Designing a minibinder against Methanobrevibacter flavodoxin

The target is flavodoxin from Methanobrevibacter: MVNNLVAYFSCTGTSKNAAIKLANVVDGDLFEILPETPYSSDDLNYRNSESRNVKERDGKEIPKVSTKVNDINQYDTVYLVFPIWWYVAPKIINSFLEEYDLSGKRIVVSYTSGGSSLGNTIPELEPSAPGAEFISGVRFTSSDSEVDIKSKLNL

The starting binder has 63 residues: DEAVKEGEELIKKMSFGELRSIFLEFIDKYPEFEESAQGFFKEMDAEEFFRSFKKYVLEKKNQ

The predicted pose of the binder on its target:
Amino acid sequence: MVNNLVAYFSCTGTSKNAAIKLANVVDGDLFEILPETPYSSDDLNYRNSESRNVKERDGKEIPKVSTKVNDINQYDTVYLVFPIWWYVAPKIINSFLEEYDLSGKRIVVSYTSGGSSLGNTIPELEPSAPGAEFISGVRFTSSDSEVDIKSKLNL
Amino acid sequence: DEAVKEGEELIKKMSFGELRSIFLEFIDKYPEFEESAQGFFKEMDAEEFFRSFKKYVLEKKNQ
Repeated sequence: MVNNLVAYFSCTGTSKNAAIKLANVVDGDLFEILPETPYSSDDLNYRNSESRNVKERDGKEIPKVSTKVNDINQYDTVYLVFPIWWYVAPKIINSFLEEYDLSGKRIVVSYTSGGSSLGNTIPELEPSAPGAEFISGVRFTSSDSEVDIKSKLNL
Repeated sequence: DEAVKEGEELIKKMSFGELRSIFLEFIDKYPEFEESAQGFFKEMDAEEFFRSFKKYVLEKKNQ
């Protein structure tokens, strides 16, 4: 039996709702990637060069994850669901991946965005999970149903 | 649209500082996009913003 983890990060709920639907589609365990410090509206102020949004993207601050998967080794596939920030994954996704030995696992990278592509997301994530197979997933929107998600993933 | 595709490829080659600088310049010049520009972060429908921003990037790089 193939066991699937669906791990998500969401600030506004769109990625959470997509992840819940995806977990139903793949019969996977749902897991929330939570920061130790929640992102406030001030933290997301892209006009402020000192905000967490800007500093994390610039590599000047490393976010910490407060949640932990109990037994990562039970999962063959990890589905990621997150928003695209500045054409990459939010750096908390790198932090999440770095907590585990994911060698030999498949990592399916799915995302939410208002129109941004994956950009450089996969190359920027790969060093955080050496030996894992990164698979480009799909873009989810708030209007996607479970049927839509299943179709987009060819399941 | 070829201009949109070319703008996208230019964005992928940019440093973050350059991307943010051009992004801030774009929304200062076109304040009607300020709300939809949050589509960079807030998972909202912003297709016209992204299309226009990519063309703007191409225009800036051709100057």

The site spans the target's S10 to S15, a stretch from L44 to D58, the aromatic loop W85, W86 and Y87, the small residues from T112 to N120, and R139 to S142. All structures and outcomes here are computed, not measured. Each variant is made from, and compared with, the current lead. Mutations are always in the binder, and the partners they touch are the target's.

1. Problem: E8 hydrogen-bonds to Y87 and S117, F16 rests against V54, R57, D58 and W86, and E43 bonds to T12, S15 and T112. What does E8->Q + F16->E + E43->A do? Solution: Predicted affinity is far lower, with no reliable placement of the binder. Lost ring packing and lost hydrogen bonds are both plausible causes.

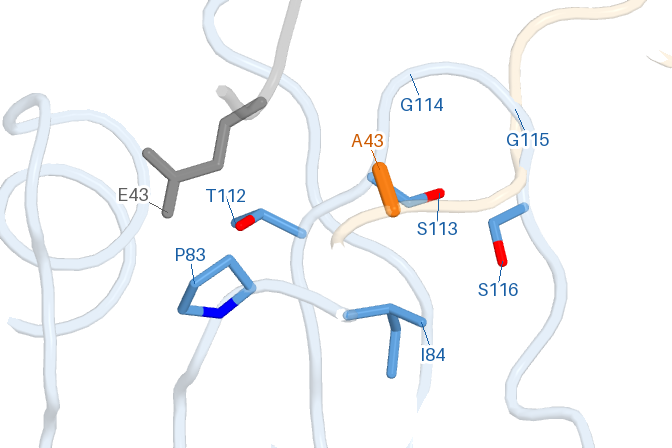
E43->A, overlaid on the earlier pose near target P83 and T112, with the old side chain gray, the new one orange and target residues blue. The close-ups each come from a single predicted structure, whose polar contacts are dashed; some don't hold up in repeat predictions, and the text doesn't count them.

2. Problem: K42 touches T12 and bonds to it through its backbone. What comes of K42->Q? Solution: Predicted binding is essentially unchanged. Glutamine only grazes T12, while binder E43 gains a bond to T14. The starting design stays.

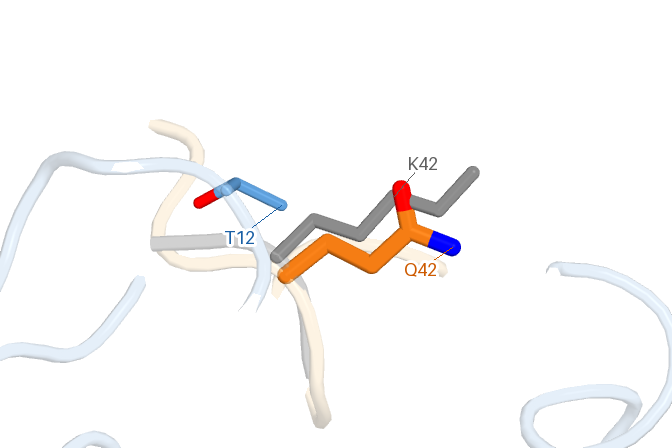
K42->Q beside target T12.

3. Problem: K12 meets G119 and N120, F16 covers V54, R57, D58 and W86, and F50 lies along G114 to S116. How does K12->P + F16->M + F50->I fare? Solution: It underperforms in silico. Proline loses the backbone bond to N120, methionine keeps only R57 and W86, and isoleucine only G115. Any of these losses could contribute.

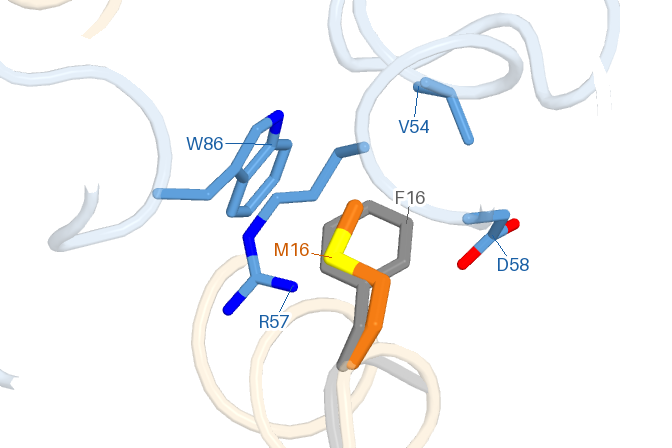
F16->M with target V54, R57, D58 and W86.

4. Problem: R20 bonds to the backbone of Y46 and R47, while D28 and E47 form salt bridges with target R47 and R139. What follows from R20->I + D28->Q + E47->Q? Solution: Predicted binding is sharply reduced, and no trustworthy complex emerges. Removing these charges together probably costs too much polar pairing.

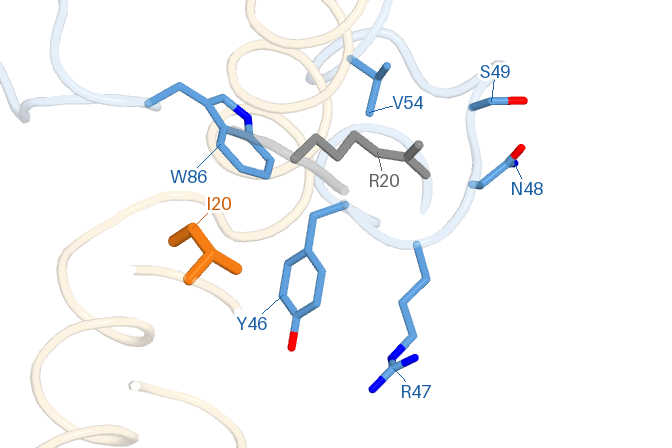
R20->I, overlaid on the earlier pose near target Y46, R47 and W86.

5. Problem: Besides its backbone partners, R20 touches S49, V54 and W86. What about R20->L alone? Solution: It is predicted to weaken binding. Leucine retains only W86, suggesting that arginine's reach and hydrogen-bonding tip both count.

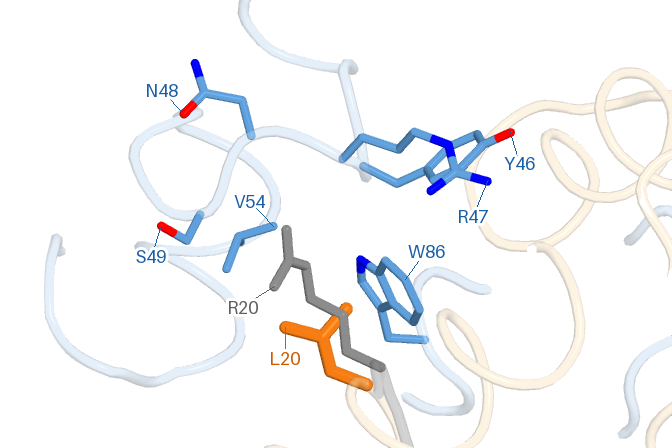
R20->L with target Y46, R47, S49, V54 and W86.

6. Problem: K12 meets G119 and N120, I27 leans on Y46 and R47, and D45 skims G114. What does K12->N + I27->V + D45->E bring? Solution: Predicted affinity is higher, and this becomes the current lead. Asparagine keeps the old contacts, valine draws back, and glutamate edges toward T141 and S142. Binder Q38 picks up Y46 and binder F40 picks up W85, so a shift in seating may explain the gain, though no single mutation can be credited.

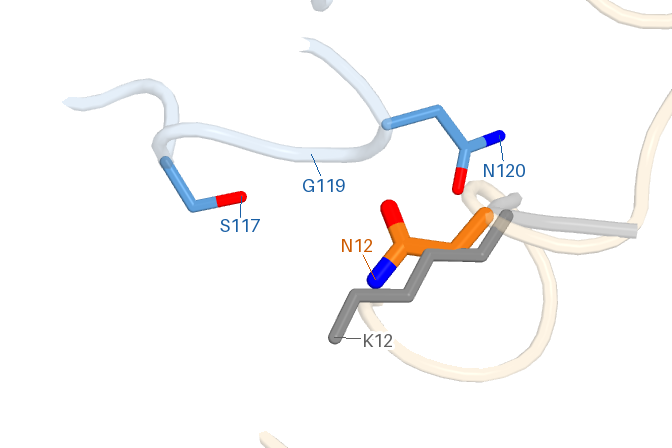
K12->N with target S117, G119 and N120.

7. Problem: F41 sits among L44, Y46, N53, W85 and W86, E43 bonds into the S10 to S15 segment, and E47 pairs with R139. How does F41->I + E43->T + E47->N compare? Solution: It is far inferior by the score. Isoleucine keeps the same neighbors, but threonine trades those bonds for one to T112, and asparagine loses the salt bridge. The missing carboxylates are the likelier cause.

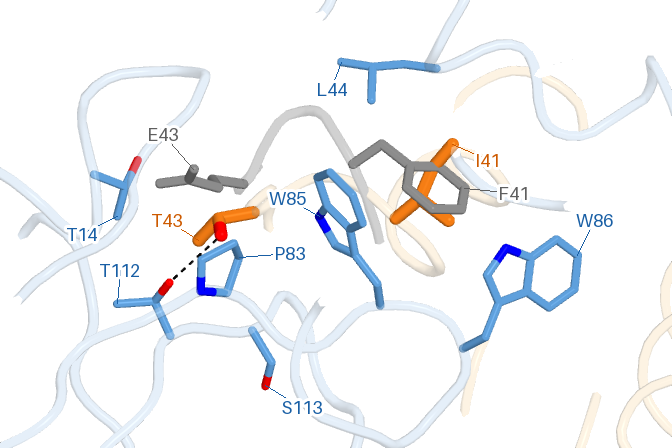
E43->T and F41->I with target T14, W85, W86 and T112.

8. Problem: R20 bonds to the backbone of Y46 and R47, F23 touches Y46 and W86, and A37 touches Y46. What happens with R20->Y + F23->Y + A37->G? Solution: Predicted binding is reduced. Y20 preserves the backbone bonds, and both Y23 and G37 bond to target Y46, so these contacts do not explain the drop. Losing arginine's charge, or loosening a helix with glycine, might.

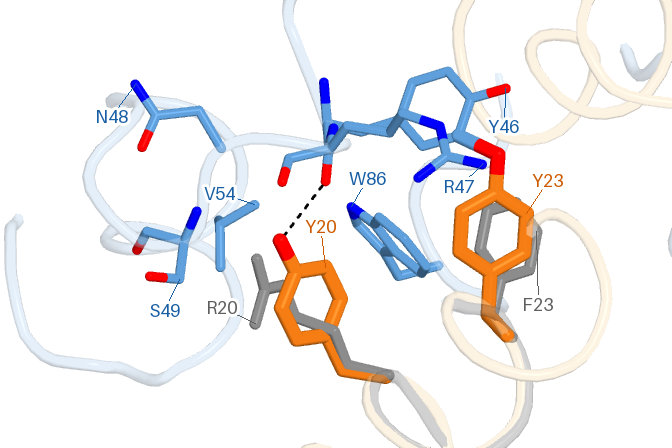
R20->Y and F23->Y with target Y46, R47, S49 and W86.

9. Problem: F40 lies against W85, W86 and Y87, and F41 against L44, Y46, N53, W85 and W86. What is the effect of F40->L + F41->Y? Solution: The pair is predicted to weaken binding. Leucine touches just Y46 and W86, while tyrosine bonds to the L44 backbone but gives up Y46, N53 and W86. Thinner aromatic packing may be responsible.

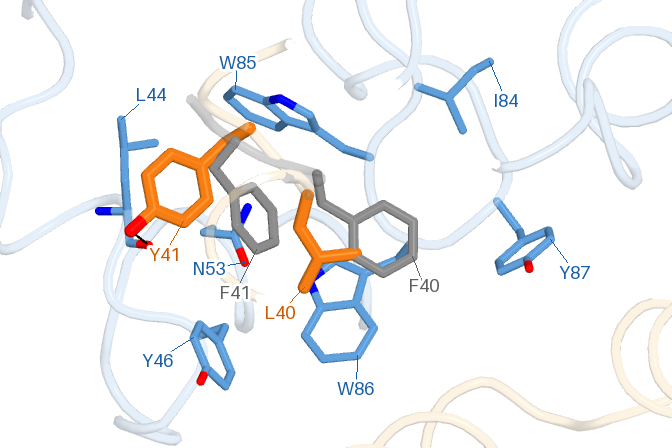
F41->Y and F40->L with target L44, Y46 and W85 to Y87.

10. Problem: F40 touches W85 to Y87 and makes a backbone bond to W85. How does F40->Y do? Solution: It outperforms in silico and becomes the current lead. Tyrosine now lies against I84 and S116, bonding to S116 and the backbone of I84 and W86. Its hydroxyl probably satisfies polar groups that phenylalanine cannot.

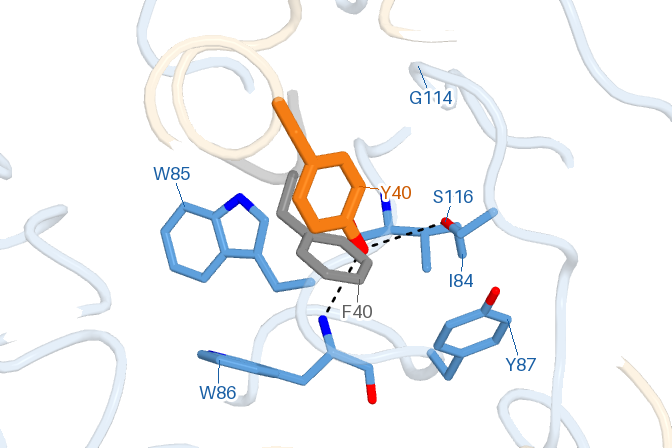
F40->Y with target I84, W86 and S116.

11. Problem: K42 still makes a backbone bond to T12. What does K42->Q do in this setting? Solution: Predicted affinity is about level, and the lead stays. The bond survives, as one would expect of a contact that needs no particular side chain.

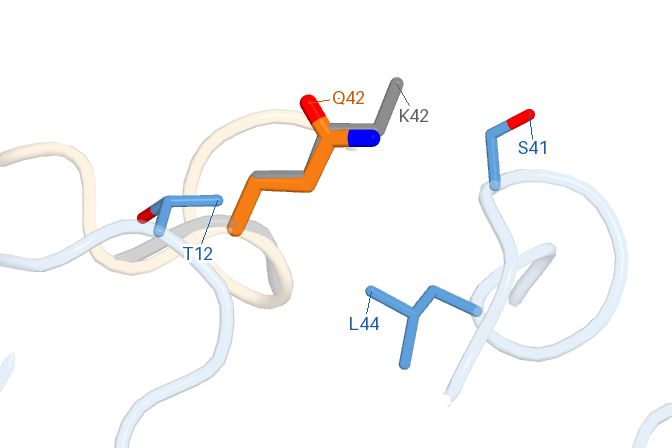
K42->Q with target T12, S41 and L44.

12. Problem: R20 bonds to Y46 and R47, F41 nestles by W85 and W86, and E43 bonds throughout S10 to S15. Where does R20->M + F41->V + E43->P land? Solution: It underperforms badly in silico, without a dependable docking arrangement. Methionine and proline cannot supply the old side-chain bonds, and valine is much smaller than phenylalanine, so several causes are possible.

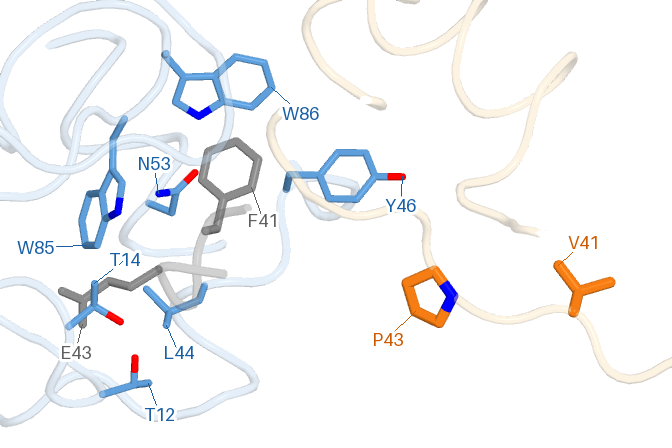
E43->P and F41->V, overlaid on the earlier pose near target T12, T14, W85 and W86.

13. Problem: S21 has no lasting contact with the target. Does S21->K matter? Solution: Predicted binding holds steady. Lysine finds no partner either, and the mutation is not kept.

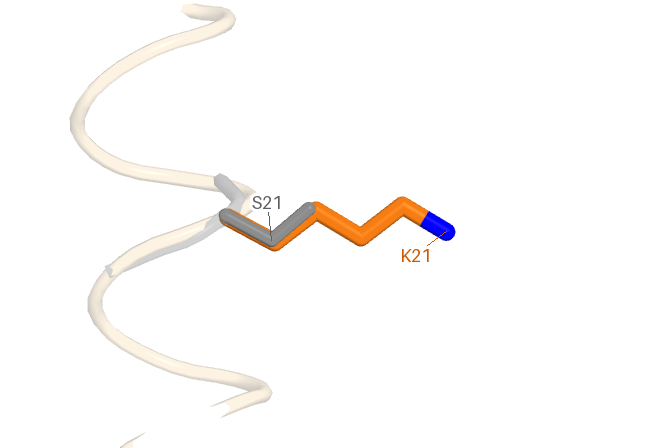
S21->K, with no target residue close enough to draw.

14. Problem: Y56 also makes no stable target contact. What about Y56->F? Solution: The two designs are comparable by the score. Phenylalanine stays off the interface too, and the lead is retained.

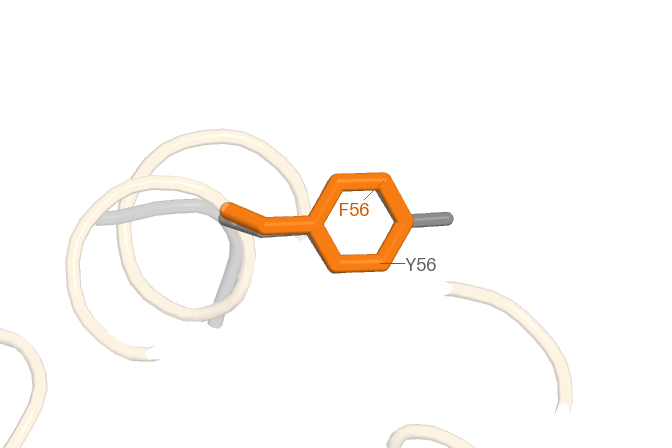
Y56->F, with no target residue within drawing range.

15. Problem: E34 hydrogen-bonds to Y46 and forms a salt bridge with R47. What results from E34->W? Solution: Predicted affinity falls steeply. Tryptophan still bonds to Y46 but abandons R47, and binder E8 and Q38 lose Y87 and Y46, respectively. The charge pair seems important, and the bulky ring may also disturb the fit.

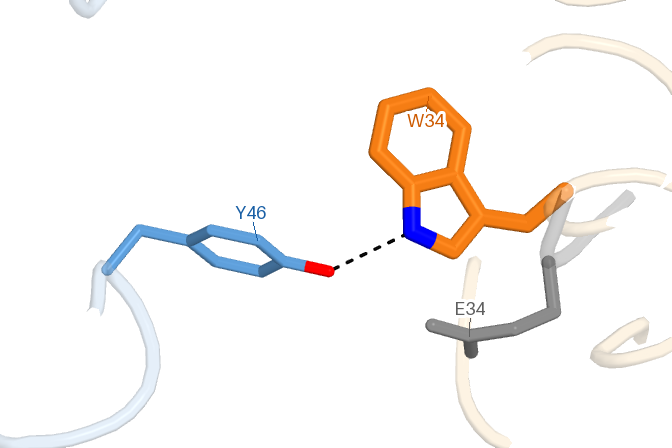
E34->W beside target Y46, with the old binder overlaid on the new pose.

16. Problem: F41 contacts Y46, N53, W85 and W86, while F50 covers Y87 and G114 to S116. How does F41->G + F50->S turn out? Solution: It is inferior by the score. Both small residues only brush the target, presumably leaving space that the rings had filled.

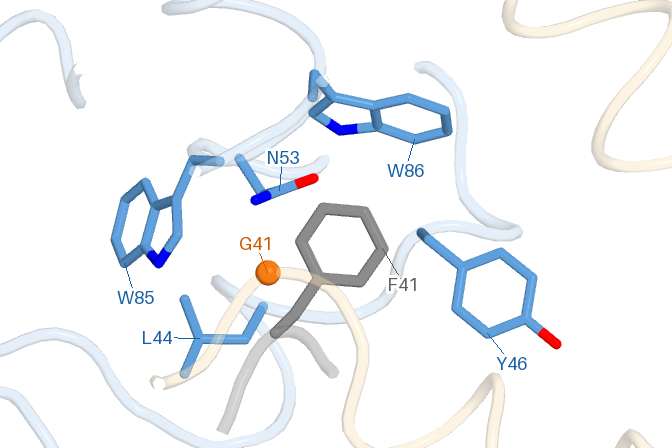
F41->G with target Y46, N53, W85 and W86.

17. Problem: F16 covers V54, R57, D58 and W86, Q38 touches Y46, and binder K54 bonds to the G115 backbone. What does F16->N + Q38->Y + K54->V give? Solution: It is predicted to weaken binding greatly, and the binder's position becomes uncertain. As in variant 1, a polar residue replaces F16, which is suggestive, but neither variant isolates that change.

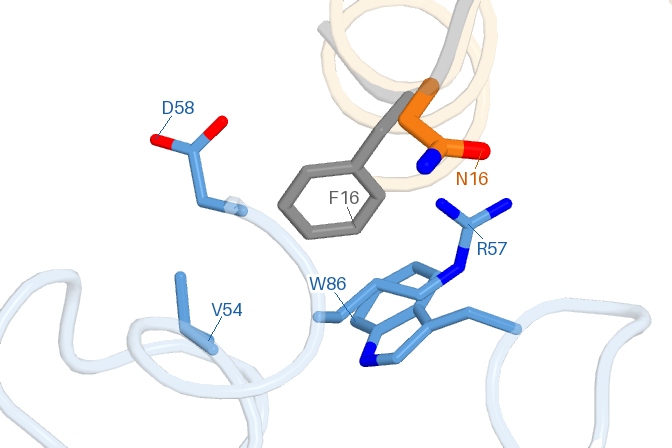
F16->N, overlaid on the earlier pose near target V54, R57, D58 and W86.

18. Problem: M44 skims G114, and F50 covers Y87 and G114 to S116. What is the outcome of M44->Q + F50->M? Solution: Predicted binding is improved, and both mutations are kept. Glutamine remains peripheral, and methionine holds Y87, G115 and S116. Binder Y40 gains G114 while losing its bond to I84, and binder E45 bonds to S142. A flexible methionine may let its neighbors settle, but the two mutations are not tested separately.

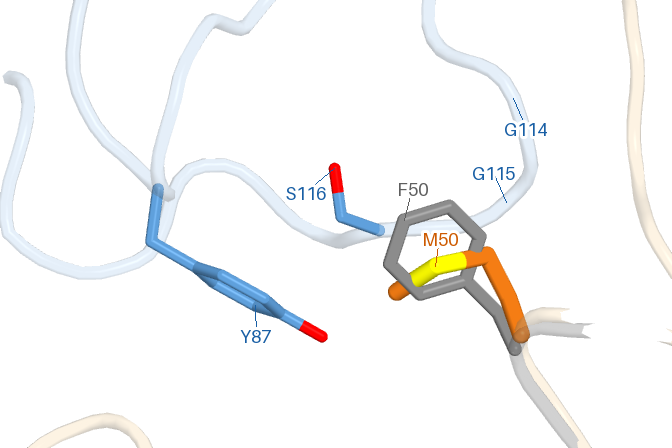
F50->M with target Y87, G114, G115 and S116.

The best design is variant 18, carrying K12->N + I27->V + F40->Y + M44->Q + D45->E + F50->M. It has a confidently modelled interface and far higher predicted affinity than the start.

Its sequence is: DEAVKEGEELINKMSFGELRSIFLEFVDKYPEFEESAQGYFKEQEAEEFMRSFKKYVLEKKNQ

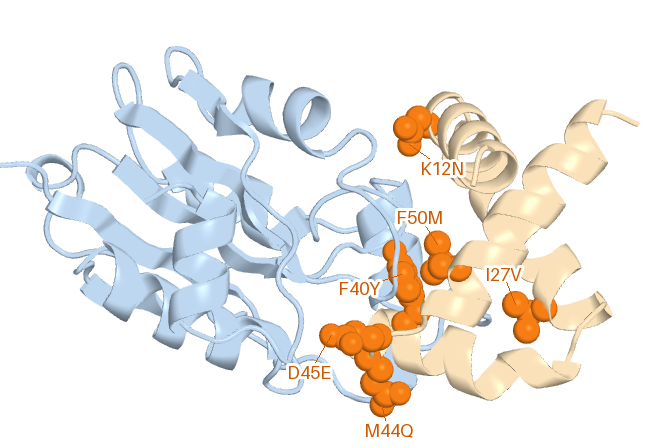
The final complex, with the target pale blue, the binder pale orange and the changed side chains as orange spheres.

The predictions favor a hydrophobic core around the target's Y46, W85 and W86, supplied by binder F16, F23 and F41, with tyrosine at binder position 40 bonding to target S116. They also favor arginine at 20, reaching the backbone of target Y46 and R47, and glutamate at 34, pairing with target R47. Single mutations support the choices at 20, 34 and 40.

Combined mutations give less direct support for glutamate at binder position 43, bonding into the target's S10 to S15, for acids at 28 and 47, facing target R47 and R139, and for methionine or phenylalanine at 50. Binder positions 21, 42 and 56 tolerate the changes tried. The predictions argue against removing the paired charges, shrinking the core rings, or assuming that extra hydrogen bonds alone make a better design.